Designing a minibinder against a CapF C-terminal domain

A phenylalanine in a loop near the start of the target chain gives this site its landmark, meeting both the binder's opening loop and its third helix. The binder's first two helices lie against the neighbouring strands and loops. The target is a capsular polysaccharide assembling protein CapF C-terminal domain-containing protein from Candidatus Magasanikbacteria, and the binder is a 91-residue miniprotein. All structures and binding outcomes here are computed, not measured.

Target sequence: MSQRIHGQGQFIDIFDFKPDKSKPGRTLETAKIGDVYMSRLVIDPGITTGNYFHKKTRKMFYAGGGEILAAFEHVKTKQRKEMKLEYAKQAIHVPPHVAIATKNIGYNQAILIFFSDRPIRDEEDTFPYHVL

Starting binder: HSSEFDFENLDNPELREQVKEMAKPMAMGVQFFKSIGSEKRFRSLAKYFAPYAAYAAGDKELLEKLQKLIEEGKDEEIIKIAKEAKKKYLQ

Here is the predicted structure of the unmutated complex.
């Protein structure tokens, strides 16, 4: 249940993100919106985060702010790509078995926004894999 | 005490700014789930997106229309509105 504002009459719902600060240098906030999950990831300068892949989870993400280097590697074929993300220019689908890592290469906090069909830090479907 | 959205909150600058920041990501999410063939998730997110987009645009007439459609359970019409609104954010 939300801790901020509760919708009544089912018109506009306001979702409170639940923070996860378990790793230093980044804050992950996730909310369930209907049948999907939205996550907001704030990354301090110089911090690399990610280094995971999923076997079932499908996700899309994009840069909400800051300067972010993203790296992807398919864990089976080893196909690899690195790219600098630009604010809201691209939505990137990360399918199962593609590992991702992101590094804040700027001097300010960086923001990533995710939509996924499962929680993106679900312990049962998140597998470590070094990319960066 | 529970809160309700109502049209008197259209002039709340904190709420409007929060909704504006959410509208673009939601539009991208709607497109994503549609593009990967997840019809259930596409439709679910689209129904939440439509009023967010109308509120973000300050379109009171559309908000009133959406409120009635939601109360009447007219999901297909809400989703149609969401599809049109999504285009603004995905240009």

Each step swaps one or two binder residues in the current lead, the best design so far. Swaps are carried forward only if the variant is predicted to beat that lead.

Step 1. L45M changes a leucine in the binder's second helix that rests on target I33, V36 and F115. With this swap, the predicted association deteriorates sharply. No reliable pose emerges. Methionine is also hydrophobic, but its flexible, unbranched chain may fill this patch less snugly.

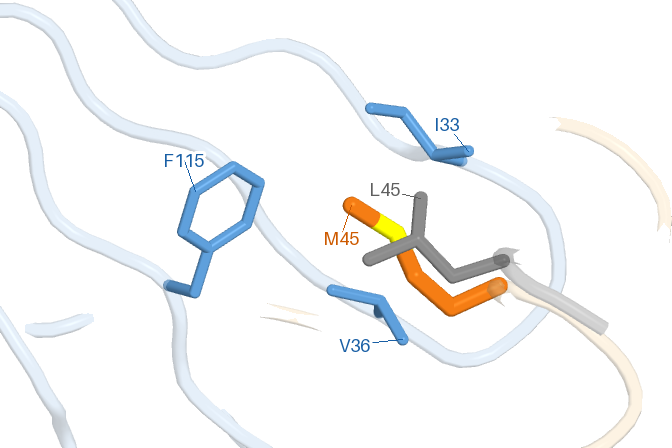
L45M beside target I33, V36 and F115, with the old side chain in gray, the new one in orange and target residues in blue. Throughout, dashed lines are the polar contacts of just the one model drawn; only those that persist from model to model count as bonds in the text.

Step 2. F5L and D6T alter the binder's opening loop, where F5 lies against target F11 and I12 and D6 has no lasting contact. The predicted call is enhanced binding, so this variant becomes the current lead. L5 now sits on target I12 and I14, while T6 still has no regular partner. Leucine may nestle well against the isoleucines, though the pairing prevents crediting either swap alone.

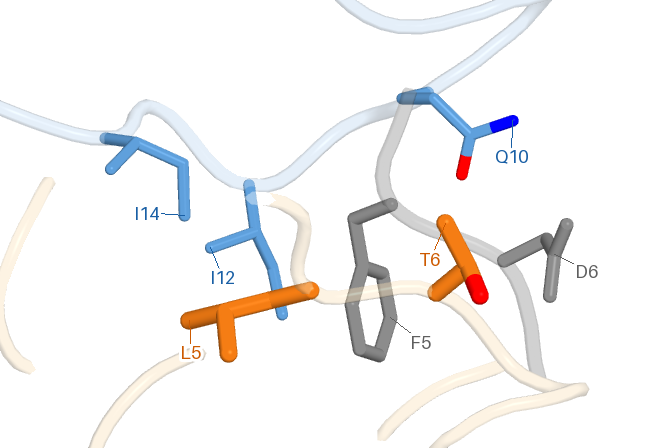
F5L and D6T near target Q10, I12 and I14, with the old binder laid onto the new pose.

Step 3. L5F restores phenylalanine where binder L5 touches target I12 and I14, keeping T6. Following this swap, the modelled complex shows impaired binding. The ring meets the same isoleucines, and binder M28 picks up target A91. This isolates a preference for leucine over phenylalanine, probably a matter of shape.

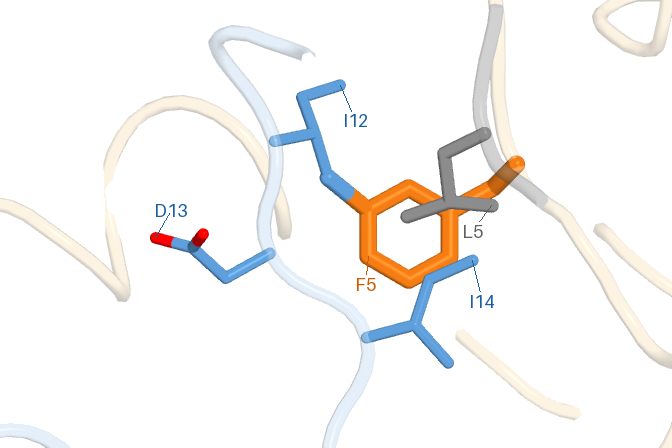
L5F beside target I12, D13 and I14.

Step 4. P25T replaces a first-helix proline resting on target M38, and Y52M replaces a second-helix tyrosine hydrogen-bonded to the backbone of target D13. This variant is predicted to be a weaker binder than the current lead. T25 keeps M38, adds target F115 and hydrogen-bonds to target Y62. M52 touches target I12 but lacks the backbone bond, while binder M22 and I70 lose target F17 and F11, respectively. The losses may outweigh the gains, but the swaps cannot be judged separately.

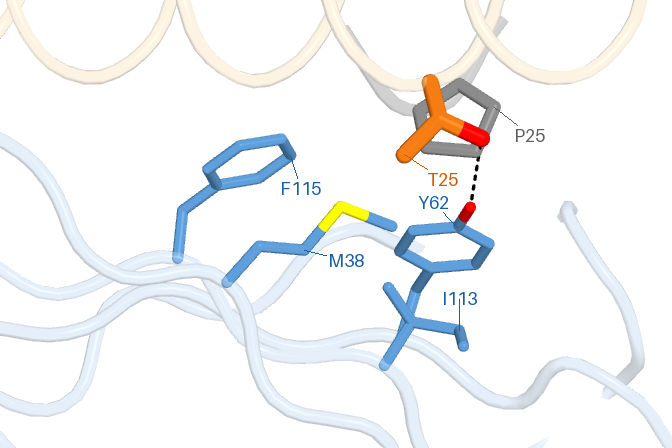
P25T among target M38, Y62, I113 and F115.

Step 5. F33L and L45F exchange a ring and a leucine. Binder F33, in the first helix, covers target V36, F115, S116 and D117, and binder L45 meets target I33, V36 and F115. This variant should, by prediction, bind far less avidly than the current lead. It has no dependable pose. Composition is unchanged, which suggests that placement matters, although either swap could be responsible.

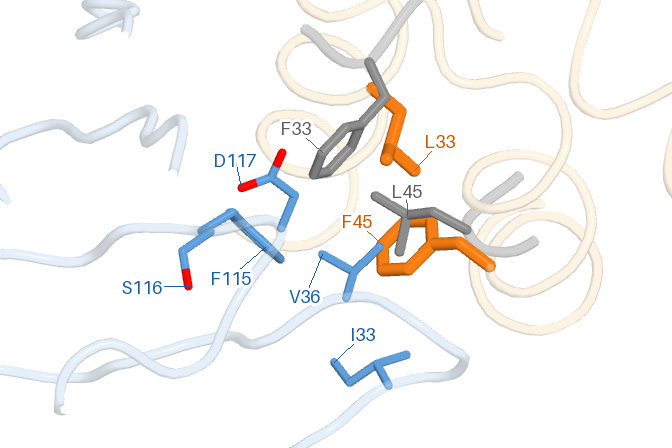
L45F and F33L near target I33, V36, F115, S116 and D117.

Step 6. I36L changes a first-helix isoleucine lying against target R58. With it, the modelled association deteriorates. L36 only grazes target R58 and H93. Arginine has a hydrocarbon stem that can support a nonpolar neighbour, and moving the branch point may spoil that fit.

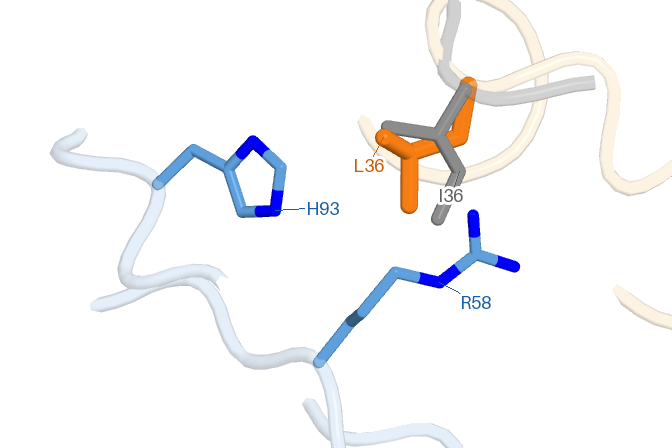
I36L beside target R58 and H93.

Step 7. S3W puts a large ring in the opening loop, where serine just brushes target I14. The prediction is reduced binding. Tryptophan also merely brushes I14. Binder E4 gains target Q10 and I14, and binder M28 gains target A91, but binder L5 loses I14. The added bulk seems to rearrange the loop without finding a seat of its own.

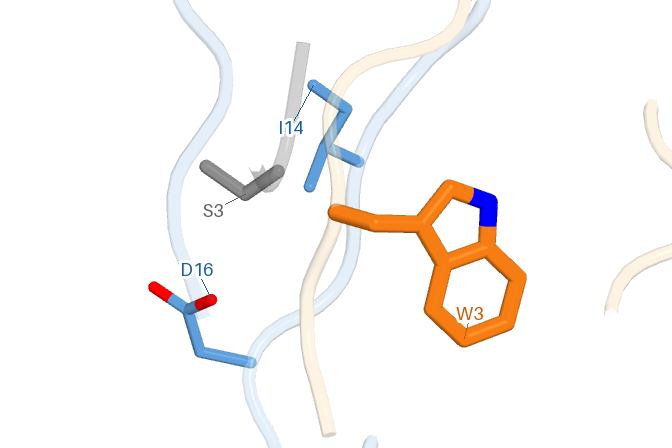
S3W near target I14 and D16.

Step 8. Y52L replaces the binder tyrosine that hydrogen-bonds to the backbone of target D13. Following this swap, the computed complex shows severely impaired binding. L52 makes no persistent contact, although binder K24 gains target A88. Like methionine in step 4, leucine has no hydroxyl to offer the backbone, and its shorter reach probably costs packing too.

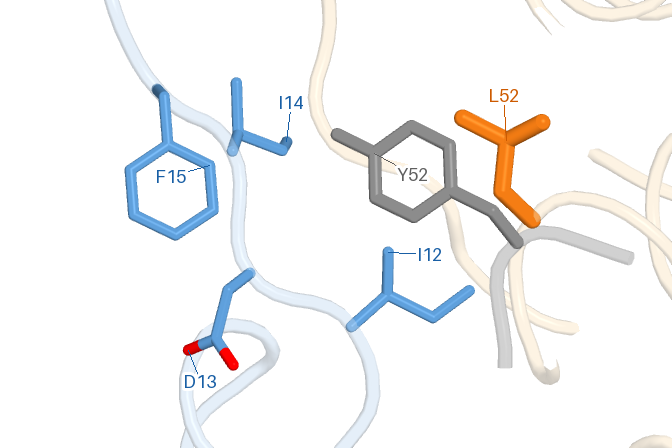
Y52L beside target I12, D13, I14 and F15.

Step 9. F33L, now alone, replaces the binder ring covering target V36, F115, S116 and D117. The variant is predicted to be a much weaker binder than the current lead. The model cannot place it with confidence. Leucine probably lacks the broad face this patch needs. This swap could account for step 5 by itself, leaving the effect of L45F unknown.

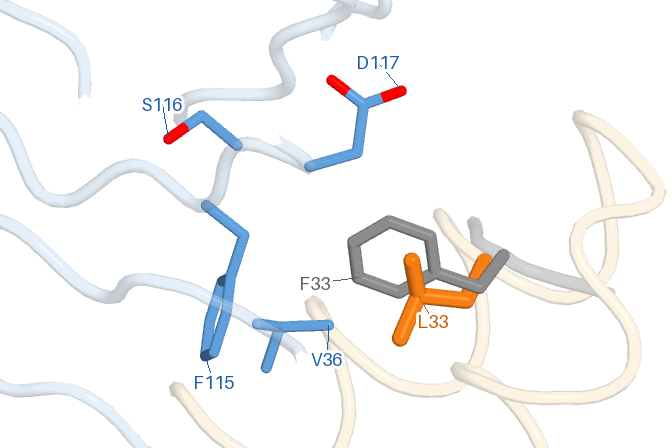
F33L beside target V36, F115, S116 and D117.

Step 10. M26R changes a first-helix methionine in light contact with target I33 and F115. The binder with this swap is expected to bind far less avidly than the current lead. No trustworthy pose is found. Arginine likely brings a charge into nonpolar surroundings, where shedding its water is costly.

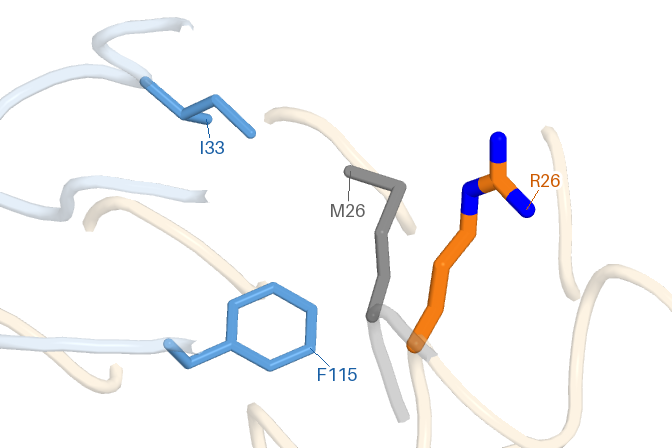
M26R near target I33 and F115.

Step 11. F32E replaces a first-helix ring set against target R58, K59, M60 and H93, and L63V shortens a third-helix leucine on target F11. With both, the predicted association deteriorates greatly, and the pose is uncertain. Glutamate might look suited to the basic R58 and K59, but it gives up the ring's packing surface, while valine has less reach toward F11. Either could explain the result.

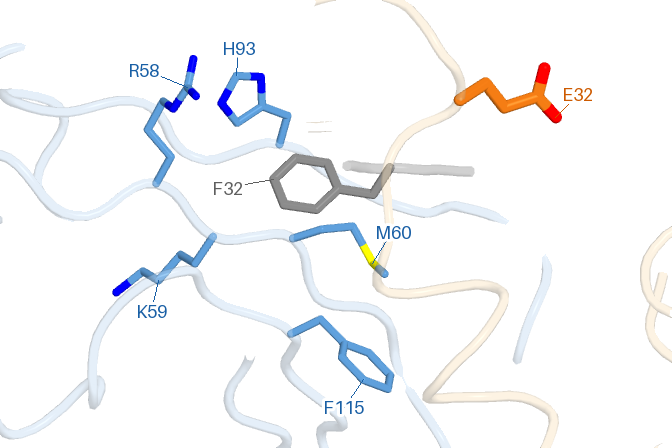
F32E near target R58, K59, M60, H93 and F115, with the variant laid onto the earlier design's pose.

Step 12. M28Q changes a first-helix methionine resting on target Y62. The computed call is enhanced binding, and the variant becomes the current lead. Q28 rests on the same tyrosine, so the contacts do not explain the gain. An amide of similar length may simply be more comfortable if this position is partly exposed to water.

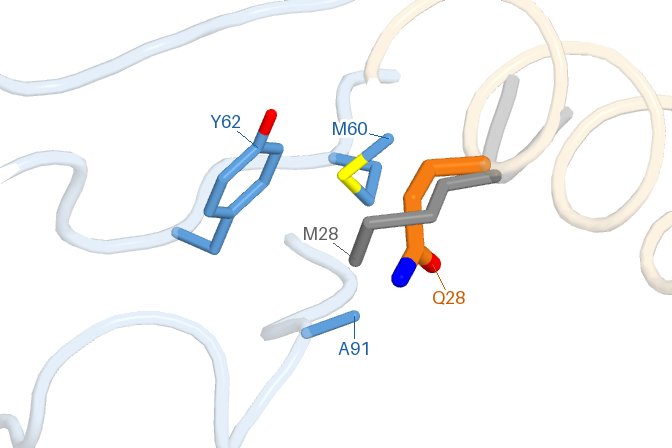
M28Q near target M60, Y62 and A91.

Step 13. L63A trims the binder leucine that leans on target F11. Following this swap, the modelled complex shows greatly impaired binding and no settled pose. A lone methyl group probably cannot cover the target's ring, and may also loosen the binder's own packing. The shortening to valine in step 11 is consistent with this.

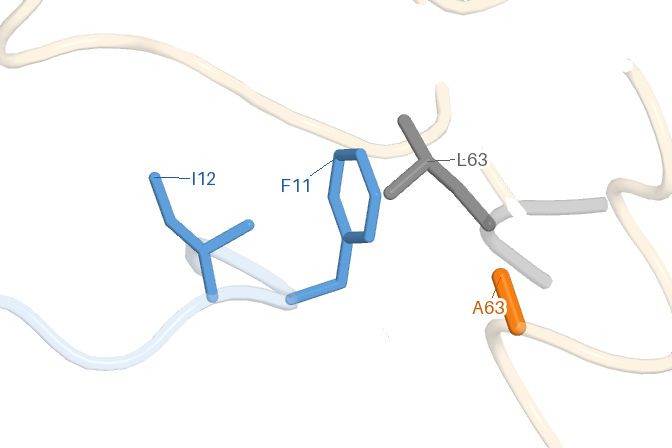
L63A beside target F11 and I12.

Step 14. F33I replaces the binder ring on target V36, F115, S116 and D117, while E71T changes a third-helix glutamate that skims target G7. This variant is predicted to be a far weaker binder than the current lead. Its placement is unreliable. Given step 9, losing the ring is the likelier cause, though E71T is not tested separately.

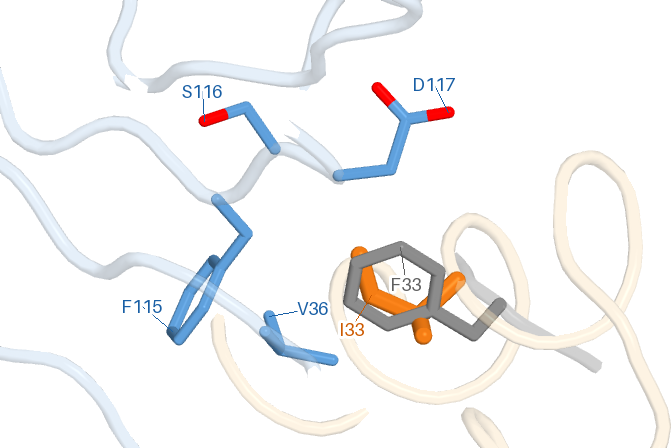
F33I beside target V36, F115, S116 and D117.

Step 15. F33M puts a flexible chain in place of the same ring on target V36, F115, S116 and D117. The binder should bind much less avidly than the current lead, according to the model. M33 keeps V36 and S116 but misses F115 and D117. Binder P25 and F32 take up F115, and binder R41 hydrogen-bonds to the backbone of target D35, while F32 loses target R58 and binder Y55 loses target I12. As with leucine and isoleucine, hydrophobicity seems a poor substitute for aromatic shape.

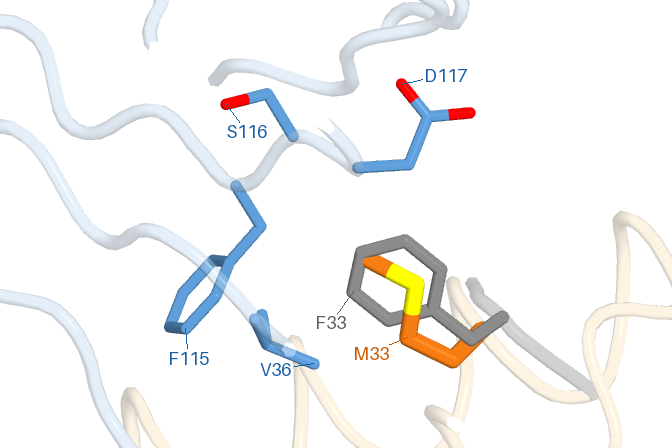
F33M beside target V36, F115, S116 and D117.

Step 16. F32L and Y52L replace two binder rings. F32 meets target R58, K59, M60 and H93, and Y52 now lies along target I12, D13 and F15, retaining its backbone hydrogen bond. With these swaps, the computed association deteriorates steeply, leaving no credible pose. Y52L was costly alone, so this says little about leucine at binder position 32.

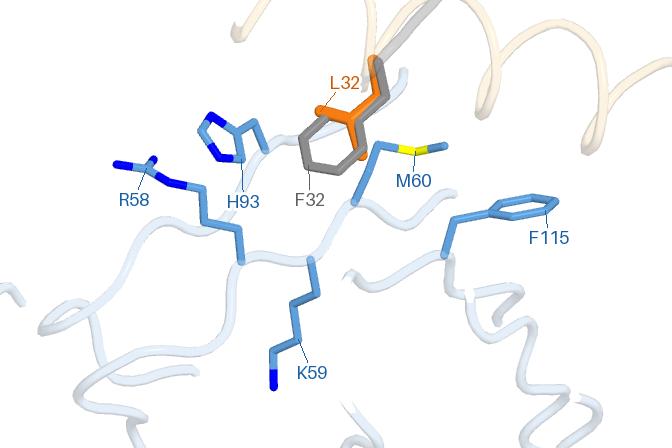
F32L near target R58, K59, M60, H93 and F115.

Step 17. L5T changes the loop leucine on target I12 and I14, and Q67M changes a third-helix glutamine against target F11. The predicted call is strongly reduced binding, with no well-defined pose. Small, polar threonine probably covers the isoleucines poorly, but a contribution from Q67M cannot be excluded.

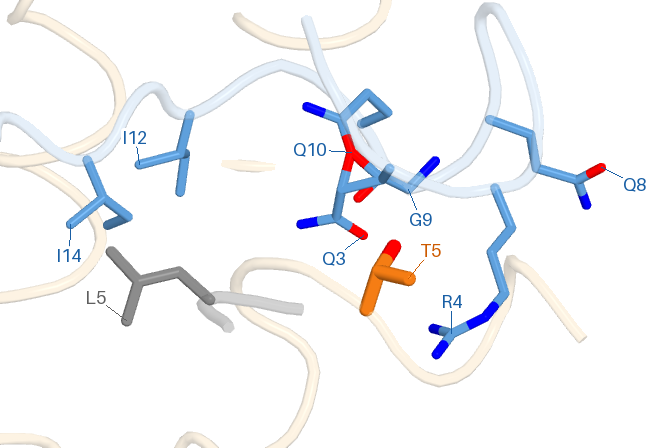
L5T near target Q3, R4, Q8, G9, Q10, I12 and I14, with the variant laid onto the earlier design's pose.

Step 18. F32Y adds a hydroxyl to the binder ring against target R58, K59, M60 and H93. Following this swap, the modelled complex shows impaired binding. Y32 still contacts K59, M60 and H93, and hydrogen-bonds to H93 and the K59 backbone. However, it loses R58, as does binder I36, and binder F33 loses target D117. Accommodating the hydroxyl may shift the helix, costing more in packing than the new bonds repay.

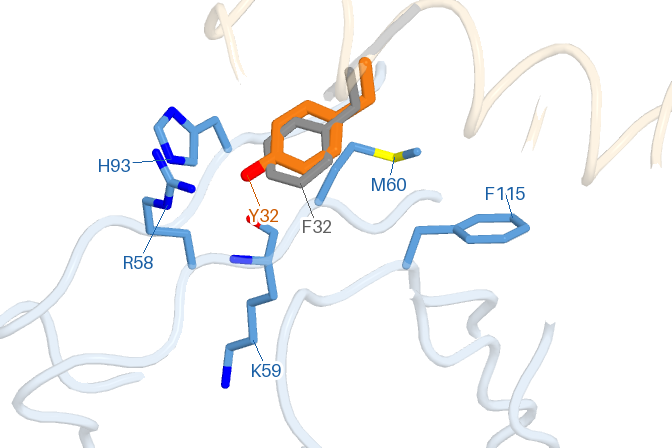
F32Y among target R58, K59, M60, H93 and F115.

Step 19. P25H replaces the first-helix proline on target M38. This variant is predicted to be a stronger binder than the current lead, and takes its place. H25 spans target M38, Y62, I113 and F115 and hydrogen-bonds to Y62, while binder M26 gains target F15. Histidine's ring plausibly fills space that proline leaves open while offering tyrosine a polar partner. Threonine made a similar bond in step 4, but missed I113 and came with Y52M.

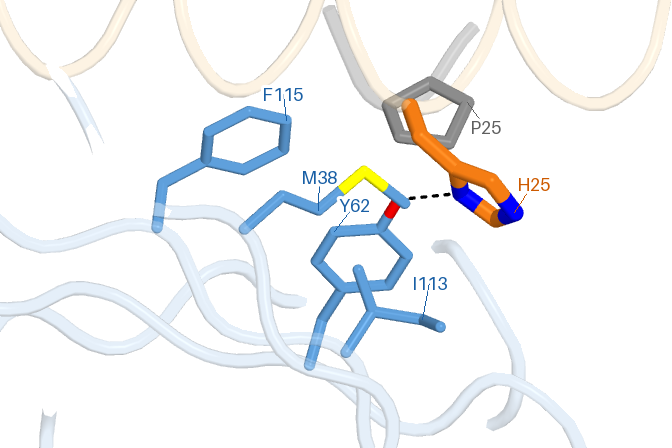
P25H among target M38, Y62, I113 and F115.

The best design overall carries F5L, D6T, P25H and M28Q. It has a confidently modelled interface and is predicted to bind far better than the starting design.

Final binder: HSSELTFENLDNPELREQVKEMAKHMAQGVQFFKSIGSEKRFRSLAKYFAPYAAYAAGDKELLEKLQKLIEEGKDEEIIKIAKEAKKKYLQ

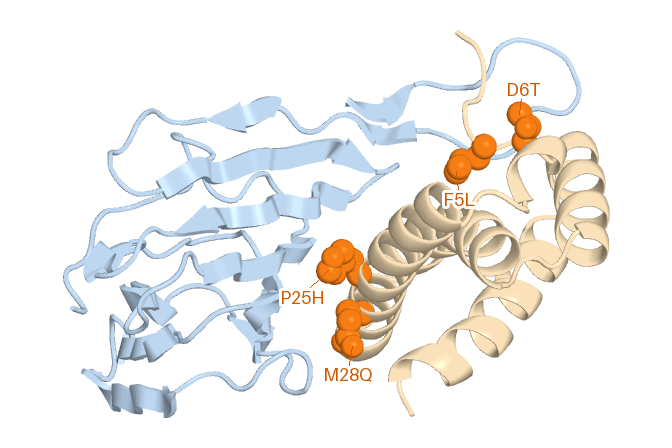
The whole final complex, with the target in pale blue, the binder in pale orange and side chains that differ from the start as orange spheres.

The predictions favor a closely fitted nonpolar centre. Binder position 33 needs phenylalanine over target V36 and F115, with leucine at binder position 45 and methionine at 26 beside target I33. They also favor phenylalanine at binder position 32 against target R58, K59, M60 and H93, supported by isoleucine at 36. Around the target's early loop, binder L5 suits I12 and I14, and binder L63 covers F11.

Polar groups are favored at particular spots: binder Y52 bonding to the target D13 backbone, and binder H25 and Q28 beside target Y62. Binder R41, S44 and Y48 also line the interface, but are never varied.

The predictions argue against aliphatic replacements at binder positions 33 and 52, methionine at 45, arginine at 26, a shortened side chain at 63 and added bulk at 3 or 5. They also caution against gaining hydrogen bonds at the expense of existing packing.